Biochemist: The target is a NUDIX hydrolase, with this sequence: MSPPRTPLLTADCVIVSPARGVLMVRRKFPPFKGALALPGGFVEVGETVEQAARRELEEETGIKATDLKLVGVYSDPNRDPRWHTCTVAFLANVPDEAEAAAGDDAEAVAWIKNFDGIELAFDHRKILTDALNLIR

The starting minibinder is: MTEREKKKFKILMEAAKEYVKNKTEDILEGLAEVILFVVKKGSKKGTTDIDEMFREVMKIWMRN

Here is the predicted structure of the unmutated complex.
């Protein structure tokens, strides 16, 4: 007998630089190949959602963030076509001097100021919109 | 791909398919792309440990 299965838990970051905009990673593989995604990944057993957010951010982009603000929880069962996932999204500001570099597993890292006409992966446009409303 | 790479690809694909919610053509093709990437990377590094390769496949596949 085993515990009930639950959605996989992830954490995502909206990282804002005043002059450069929002940090995005370009997806290398389907689904959403070539679309931009927020840095993020799985919460591992033994860490908090905040710890996972910081770890994935650093692994994917080299950026270290310290003052994460909760944006929300995004749990639509169909948000991710690969598996049923639930994500906790955070917002942080970084100075314009912070340098981002893509890891081996990402195609590119980019700072984006204008999202018109840009494809965003999963439900990340909703997360982005919610996060930017918190800055106002 | 070499014959050894094809064998590893088949093993990894069969194992990873058990962790896919929607087995549509697009999703399975994406999984195959990740597996191919890991198999080719392993050949360049001389990696032969199939369990290590599987952990890498799942890490990349389930990433944002």
């Amino acid at each position: 007998m085993s515990p009930p299965r639950t959605p996989l838990l992830t954490a995502d970051c909206v990282i804002v630089s005043p002059a450069r905009g929002v940090l995005m990673v370009r997806r290398k593989f389907p689904p959403f190949k070539g679309a931009l995604a927020l840095p993020g990944g799985f919460v591992e057993v033994g860490e908090t959602v905040e710890q996972a957010a910081r770890r994935e951010l650093e692994e994917e982009t080299g950026i270290k963030a310290t003052d994460l603000k909760l944006v929300g929880v995004y749990s639509d069962p169909n948000r991710d076509p690969r598996w049923h996932t639930c994500t906790v999204a955070f917002l942080a500001n970084v100075p314009d001097e912070a340098e981002a570099a893509a890891g081996d597993d990402a195609e590119a890292v980019a700072w984006i100021k204008n999202f018109d006409g840009i494809e965003l992966a999963f439900d990340h446009r909703k997360i982005l919109t919610d996060a930017l409303n918190l800055i106002r | 791909m070499t014959e050894r790479e094809k064998k590893k690809f088949k093993i990894l694909m069969e194992a990873a398919k058990e962790y896919v919610k929607n087995k549509t053509e697009d999703i399975l093709e994406g999984l195959a792309e990740v597996i191919l990437f890991v198999v080719k990377k392993g050949s360049k590094k001389g990696t032969t440990d199939i369990d290590e390769m599987f952990r890498e496949v799942m890490k990349i596949w389930m990433r944002n």

Structural biologist: Every structure and every effect on binding discussed here comes from computation, not from an experiment.

Biochemist: Should changing the binder's glycine 30 to leucine and lysine 59 to histidine weaken binding?

Structural biologist: Yes, it should bind far worse than the start. Gly30 grazes the target's Pro30, and Lys59 its Glu59, whereas the variant has no reliable placement. Leucine may need room that glycine does not, but either substitution could be responsible.

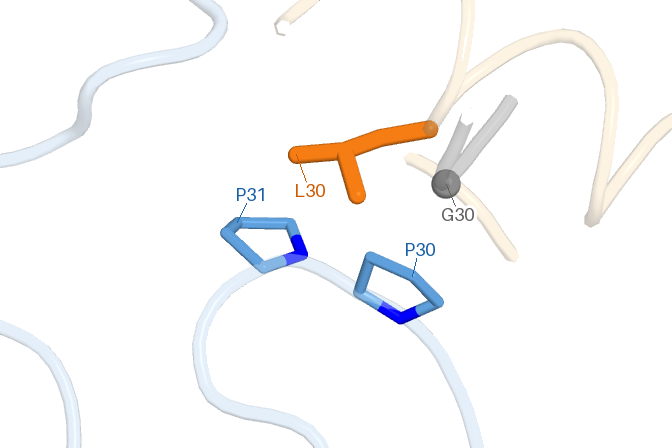
Glycine 30 to leucine near target Pro30 and Pro31, with the old residue gray, the new orange and the target's residues blue. In every panel, a dashed line is a polar contact in that particular model; the text follows the consensus of the predictions, so the two can differ.

Biochemist: Does asparagine 64 to lysine leave binding better or worse?

Structural biologist: Worse, by prediction. The binder's Asn64 hydrogen-bonds with target Asp12, Arg27 and the Leu38 backbone, and rests against Gly40 and His124. With lysine the pose is uncertain, suggesting that this niche suits a short amide, which both donates and accepts hydrogen bonds.

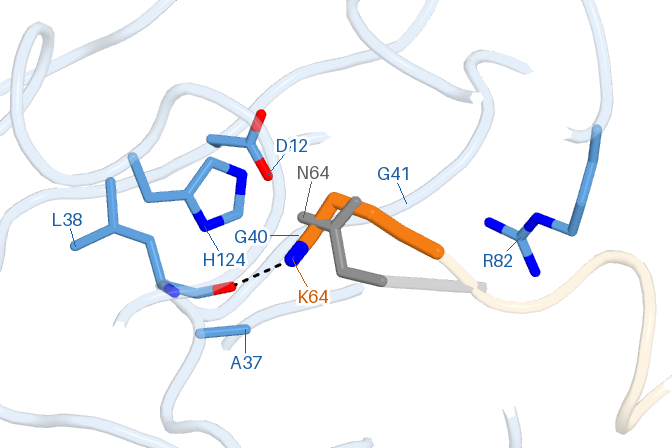
Asparagine 64 to lysine among target Asp12, Leu38, Gly40 and His124.

Biochemist: Is phenylalanine 37 to tyrosine harmful or helpful?

Structural biologist: Neither, in the model, so phenylalanine stays. Both rings lie against the target's Phe29. Elsewhere, binder Lys21 loses its hydrogen bonds while Tyr19 gains contacts with target Arg82 and Trp83, possibly an even trade.

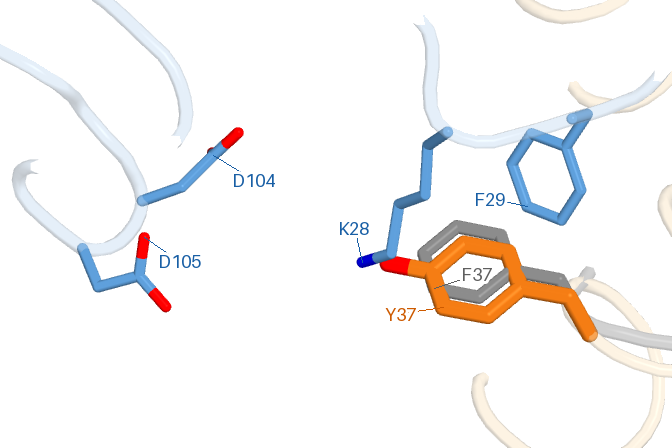
Phenylalanine 37 to tyrosine beside target Phe29, Asp104 and Asp105.

Biochemist: What happens with tryptophan 61 to aspartate?

Structural biologist: Predicted binding falls sharply. The binder's Trp61 lies against target Pro31 and Arg82, and no convincing complex emerges with aspartate. A small, charged side chain presumably cannot replace that broad ring surface, even near an arginine.

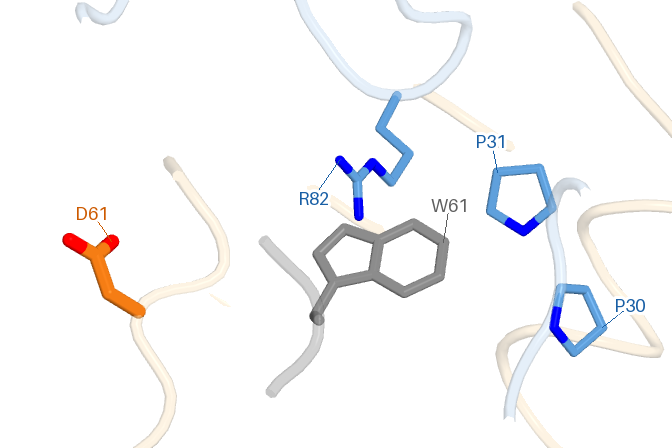
Tryptophan 61 to aspartate, laid onto the earlier pose, with target Pro30, Pro31 and Arg82.

Biochemist: If built, would a variant with tryptophan 61 to proline and methionine 62 to glycine beat the start?

Structural biologist: Probably not; it is predicted to fall far short. It gives up the tryptophan ring and methionine's contact with target Phe42, and finds no dependable pose. Both replacements can also destabilize a helix, here the binder's third, though this step cannot separate their effects.

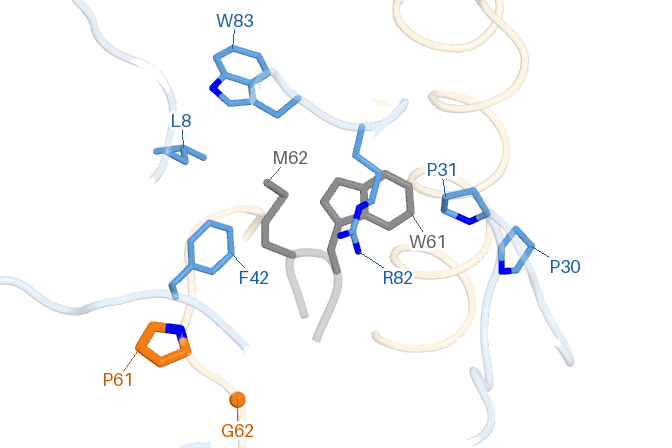
Tryptophan 61 to proline and methionine 62 to glycine, laid onto the earlier pose, with target Pro31, Phe42 and Arg82.

Biochemist: Would glutamate 33 to lysine be a step backward?

Structural biologist: No, the prediction is more like standing still, and glutamate stays. A salt bridge to the target's own Lys33 becomes a pairing of like charges, but contact with target Phe29 survives. That bridge seems dispensable, although other contacts shift too.

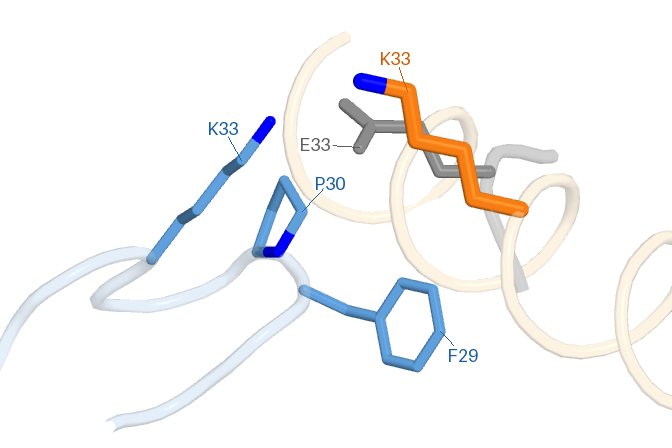
Glutamate 33 to lysine near target Phe29, Pro30 and Lys33.

Biochemist: In deciding what to keep, should we expect weaker binding from isoleucine 60 to methionine?

Structural biologist: No, expect about the same, so isoleucine remains. Either side chain meets the target's Phe29, which apparently accepts both hydrophobic shapes.

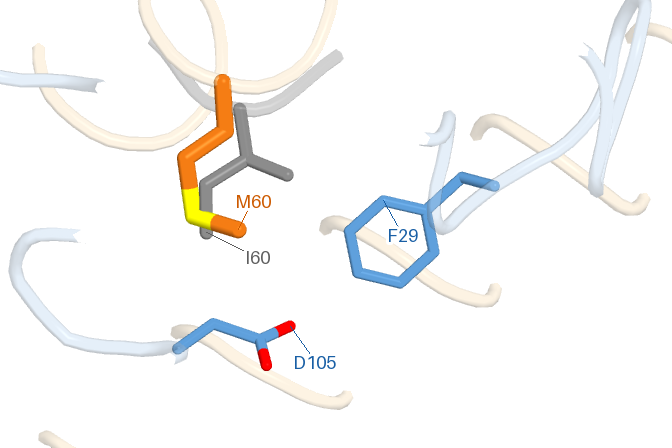
Isoleucine 60 to methionine beside target Phe29 and Asp105.

Biochemist: Tell me whether asparagine 22 to serine with phenylalanine 37 to arginine is better or worse.

Structural biologist: Worse, as modelled. The binder's Asn22 hydrogen-bonds to the backbone of target Pro81, and its Phe37 touches target Phe29. Serine may be too short, or arginine a poor replacement for the ring; the variant's placement is too uncertain to say.

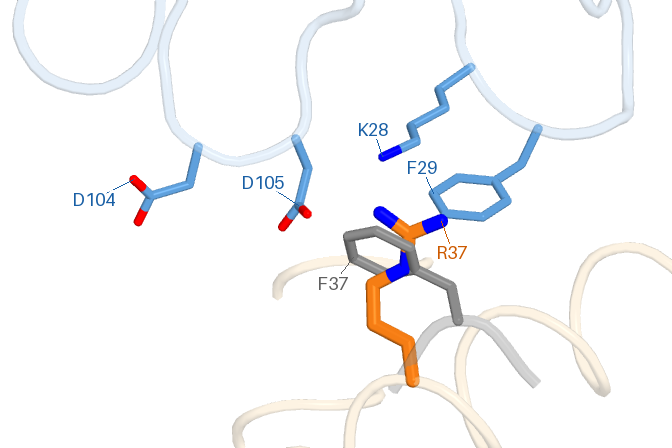
Phenylalanine 37 to arginine near target Lys28, Phe29 and Asp104.

Biochemist: Does tyrosine 19 to arginine with glutamate 33 to lysine help or harm?

Structural biologist: It greatly harms predicted binding, leaving no trustworthy pose. The lysine alone is neutral, which implicates the arginine or the combination. Tyr19, in the binder's first helix, only brushes target Arg82 and Trp83, but another positive charge there may be unwelcome.

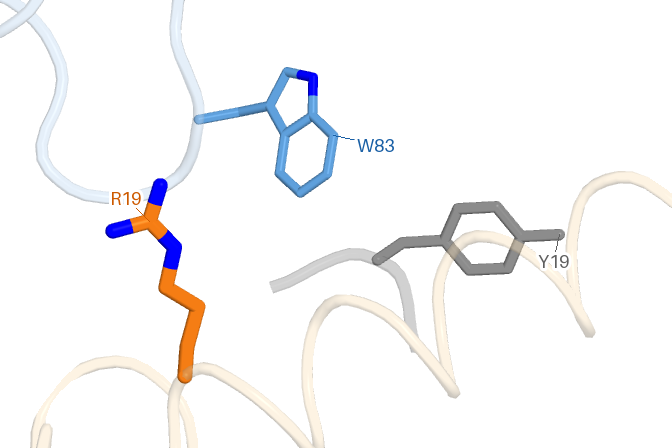
Tyrosine 19 to arginine, laid onto the earlier pose, with target Trp83.

Biochemist: What does aspartate 26 to glutamate do to binding?

Structural biologist: It is predicted to go up, making this the best design so far. In the binder's second helix, aspartate hardly reaches target Pro30, whereas glutamate settles against Pro31. The charge is unchanged, so the extra reach probably matters.

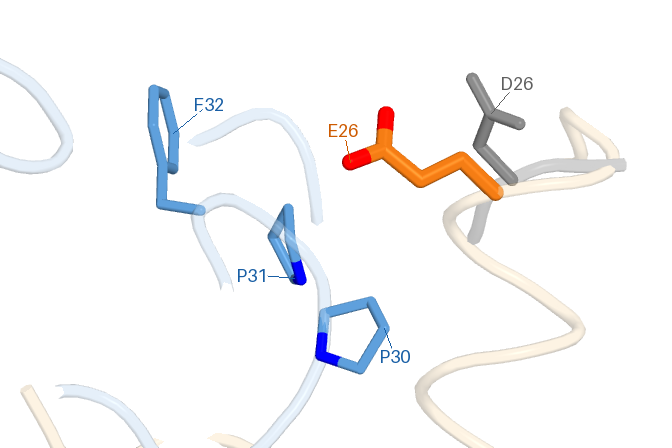
Aspartate 26 to glutamate beside target Pro30, Pro31 and Phe32.

Biochemist: Would adding isoleucine 27 to valine and methionine 62 to glycine beat that design?

Structural biologist: Most likely yes, the model says, and both carry forward. Valine keeps contact with target Pro81 and trades Pro31 for Arg82, while glycine largely withdraws from Phe42 and Arg82. Binder Glu26 gains a hydrogen bond to the target's Phe32 backbone, and binder Trp61 reaches target Trp83. Smaller side chains may let their neighbors settle closer, but neither substitution earns the credit alone.

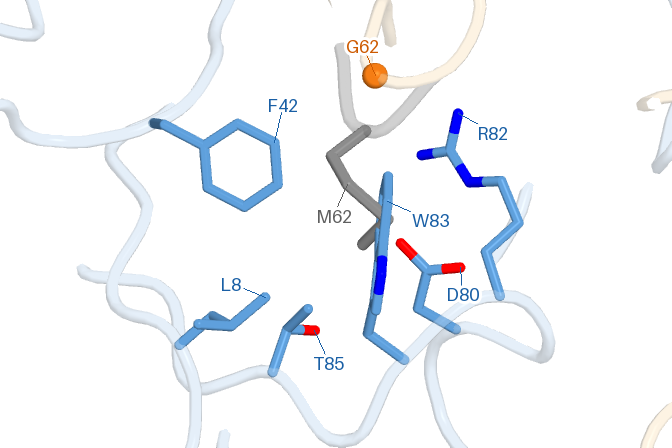
Methionine 62 to glycine near target Phe42, Arg82 and Trp83.

Biochemist: Would glutamate 33 to phenylalanine be a setback?

Structural biologist: Yes, modelled binding worsens. The ring still touches target Phe29 and Pro30, but the salt bridge goes, and binder Phe37 and Ile60 lose contact with Phe29. Since lysine is tolerated here in the starting design, disruption by the bulky ring seems likelier than a need for the bridge.

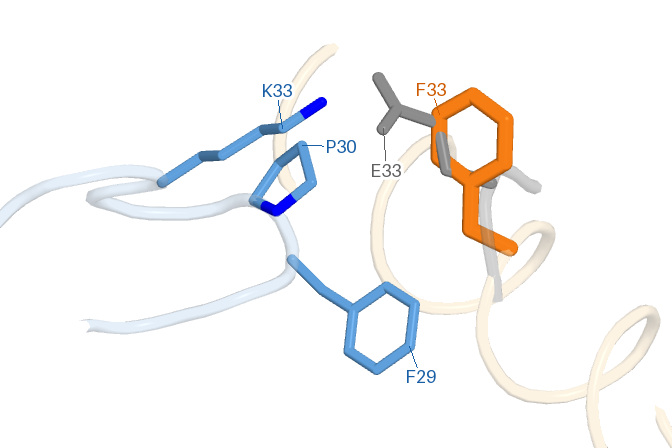
Glutamate 33 to phenylalanine with target Phe29, Pro30 and Lys33.

Biochemist: Should tryptophan 61 to glutamine bind worse than the best design so far?

Structural biologist: Yes, it is expected to. Glutamine makes backbone hydrogen bonds to target Arg82 and Trp83 and still touches Trp83, but loses the packing against Pro31 and Arg82. Hydrogen bonding apparently cannot make up for the ring.

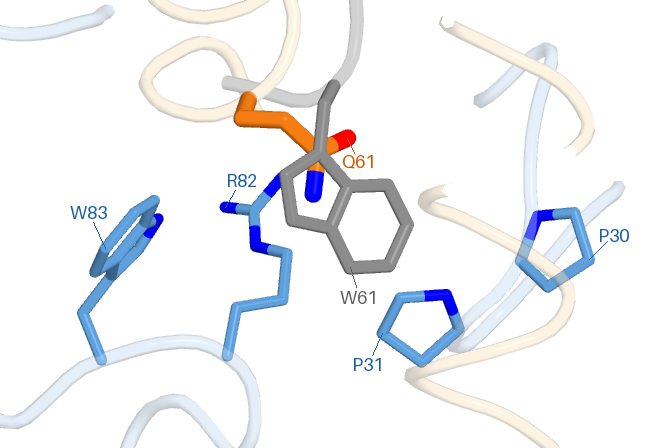
Tryptophan 61 to glutamine among target Pro31, Arg82 and Trp83.

Biochemist: Is binding better or worse with tryptophan 61 to alanine and glycine 62 to phenylalanine?

Structural biologist: Much worse, by prediction. Alanine keeps only the backbone hydrogen bond to target Arg82. Phenylalanine contacts target Phe42, Arg82 and Trp83, yet a ring one position along does not appear to replace tryptophan's.

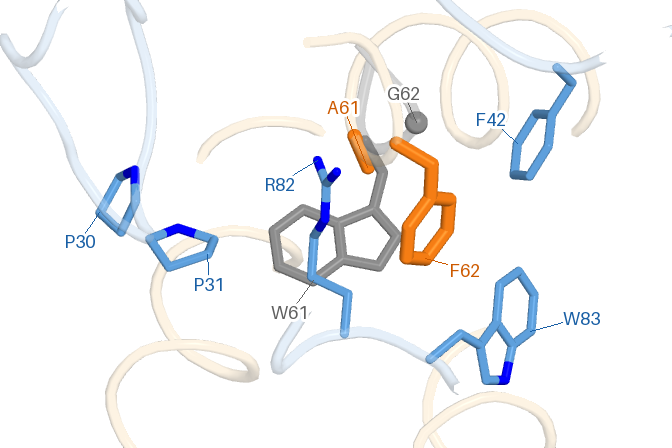
Tryptophan 61 to alanine and glycine 62 to phenylalanine with target Pro31, Phe42, Arg82 and Trp83.

Biochemist: Is glutamate 26 to lysine with arginine 63 to tryptophan harmful or helpful?

Structural biologist: Very harmful in the model, with no settled pose. Beforehand, binder Glu26 engages target Pro31 and Phe32, while the backbone of binder Arg63 hydrogen-bonds to target Arg27 and Arg82. Reversing the charge at 26 or crowding the binder's tail could each be to blame.

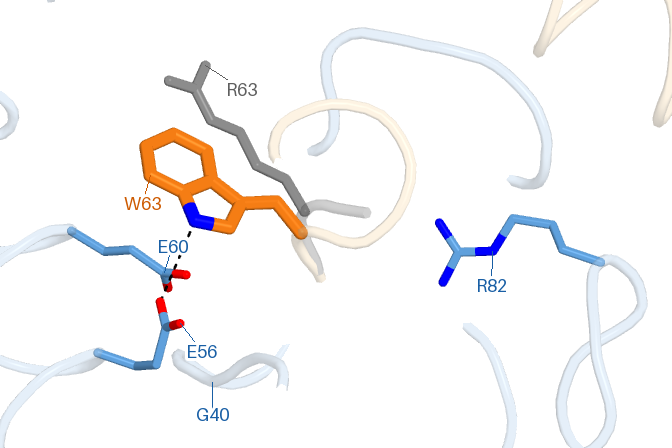
Arginine 63 to tryptophan near target Glu56, Glu60 and Arg82.

Biochemist: What happens with isoleucine 35 to threonine?

Structural biologist: Computed binding rises, and threonine is kept. Neither residue steadily touches the target, so the effect looks indirect. Further along the second helix, binder Phe37 gains contact with target Asp104 and Asp105, and binder Lys41 forms a salt bridge with Asp104, although the tail loses hydrogen bonds to target Arg82 and Asp12. The helix may sit a little differently.

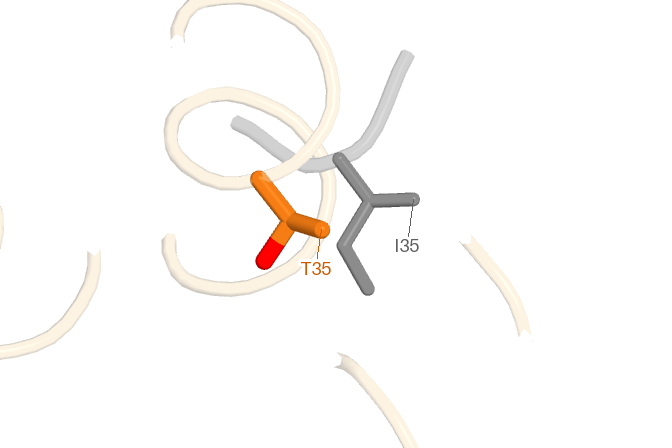
Isoleucine 35 to threonine, with no target residue close enough to draw.

Biochemist: Would valine 27 to isoleucine with tryptophan 61 to alanine outperform that threonine design?

Structural biologist: Probably not; predicted binding falls far short. Isoleucine touches target Pro81 and Arg82 just as valine does. Alanine loses the packing against target Pro31 and Arg82 and a hydrogen bond to the Pro30 backbone, making it the likelier cause.

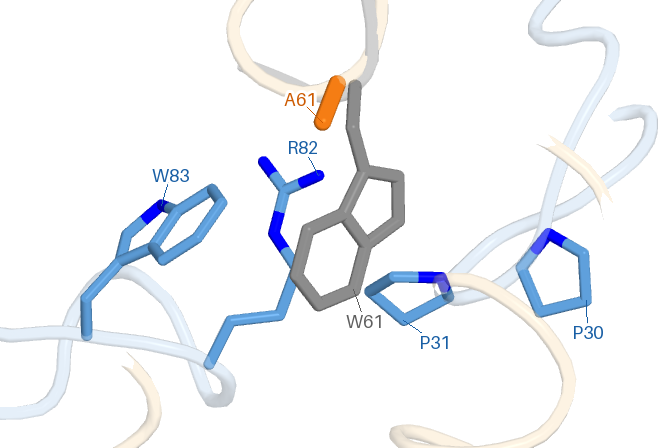
Tryptophan 61 to alanine with target Pro30, Pro31, Arg82 and Trp83.

Biochemist: Would methionine 53 to leucine lose ground?

Structural biologist: No, predicted binding holds about level, and methionine stays. Neither has a lasting target contact, and both are hydrophobic residues that plausibly suit the binder's third helix.

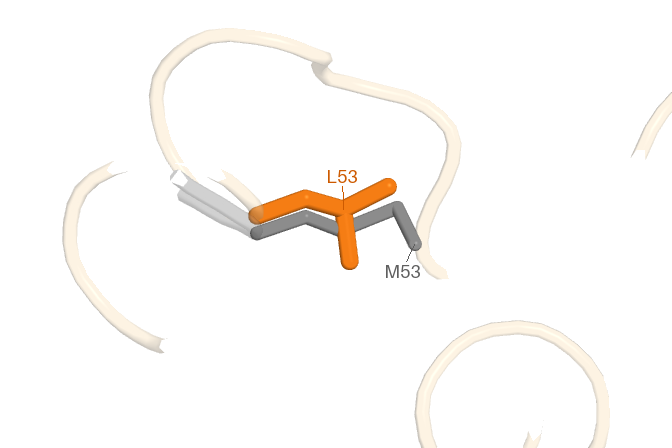
Methionine 53 to leucine, with no target residue in view.

Biochemist: Should tyrosine 19 to isoleucine with glycine 30 to arginine bind worse than the best design so far?

Structural biologist: Yes, far worse in the prediction, with no reliable pose. Binder Tyr19 only skims target Arg82 and Trp83, as binder Gly30 does target Pro30, so lost contacts explain little. Arginine may crowd the interface, but neither position is ever changed alone.

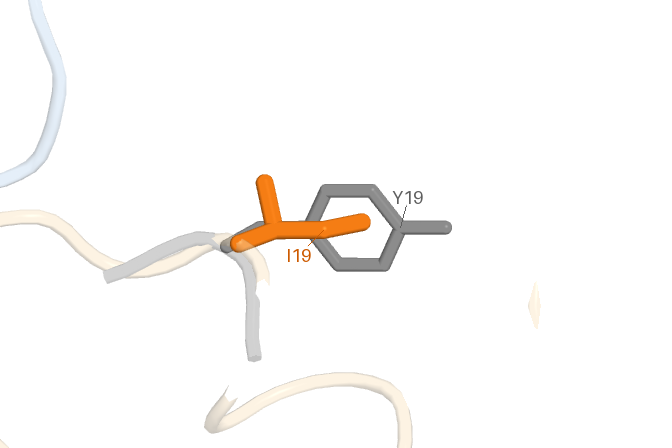
Tyrosine 19 to isoleucine, with no target residue near enough to show.

Biochemist: Which design comes out best overall?

Structural biologist: The one combining aspartate 26 to glutamate, isoleucine 27 to valine, isoleucine 35 to threonine and methionine 62 to glycine. It is predicted to bind far better than the start, with a confidently modelled interface. Its sequence is: MTEREKKKFKILMEAAKEYVKNKTEEVLEGLAEVTLFVVKKGSKKGTTDIDEMFREVMKIWGRN

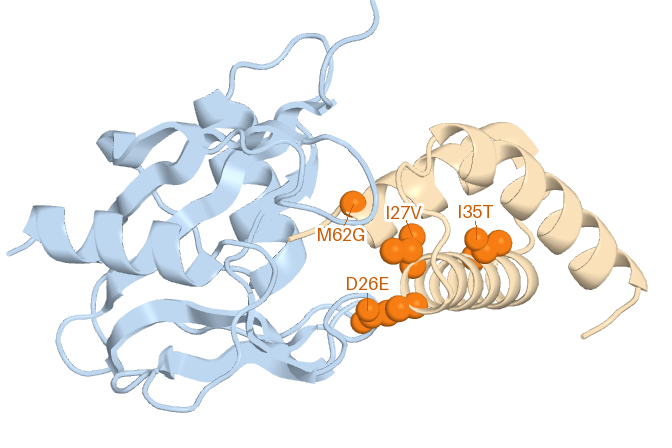
The final complex, with the target pale blue, the binder pale orange and the side chains that differ from the start as orange spheres.

Biochemist: So what does this target want from a binder?

Structural biologist: The predictions most clearly favor tryptophan at binder position 61, against target Pro31, Arg82 and Trp83. They prefer asparagine to lysine at 64, beside the target's Leu38 backbone, and glutamate to aspartate at 26, reaching target Pro31 and Phe32. They also favor valine 27 and glycine 62 as a pair, and threonine at 35, away from the contact surface.

Around the target's Phe29, binder positions 34, 37 and 60 supply hydrophobic packing with some latitude: tyrosine serves at 37 and methionine at 60. In the final model, binder Lys41 and Arg63 add salt bridges to acidic target residues, and binder Lys21 hydrogen-bonds to the target's backbone around Asp80, though none is tested alone.

The predictions argue against replacing the binder's Trp61 or putting phenylalanine at 33. With less certainty, because these substitutions come in pairs, they also discourage enlarging its Gly30, replacing its Tyr19, combining serine 22 with arginine 37, or combining lysine 26 with tryptophan 63.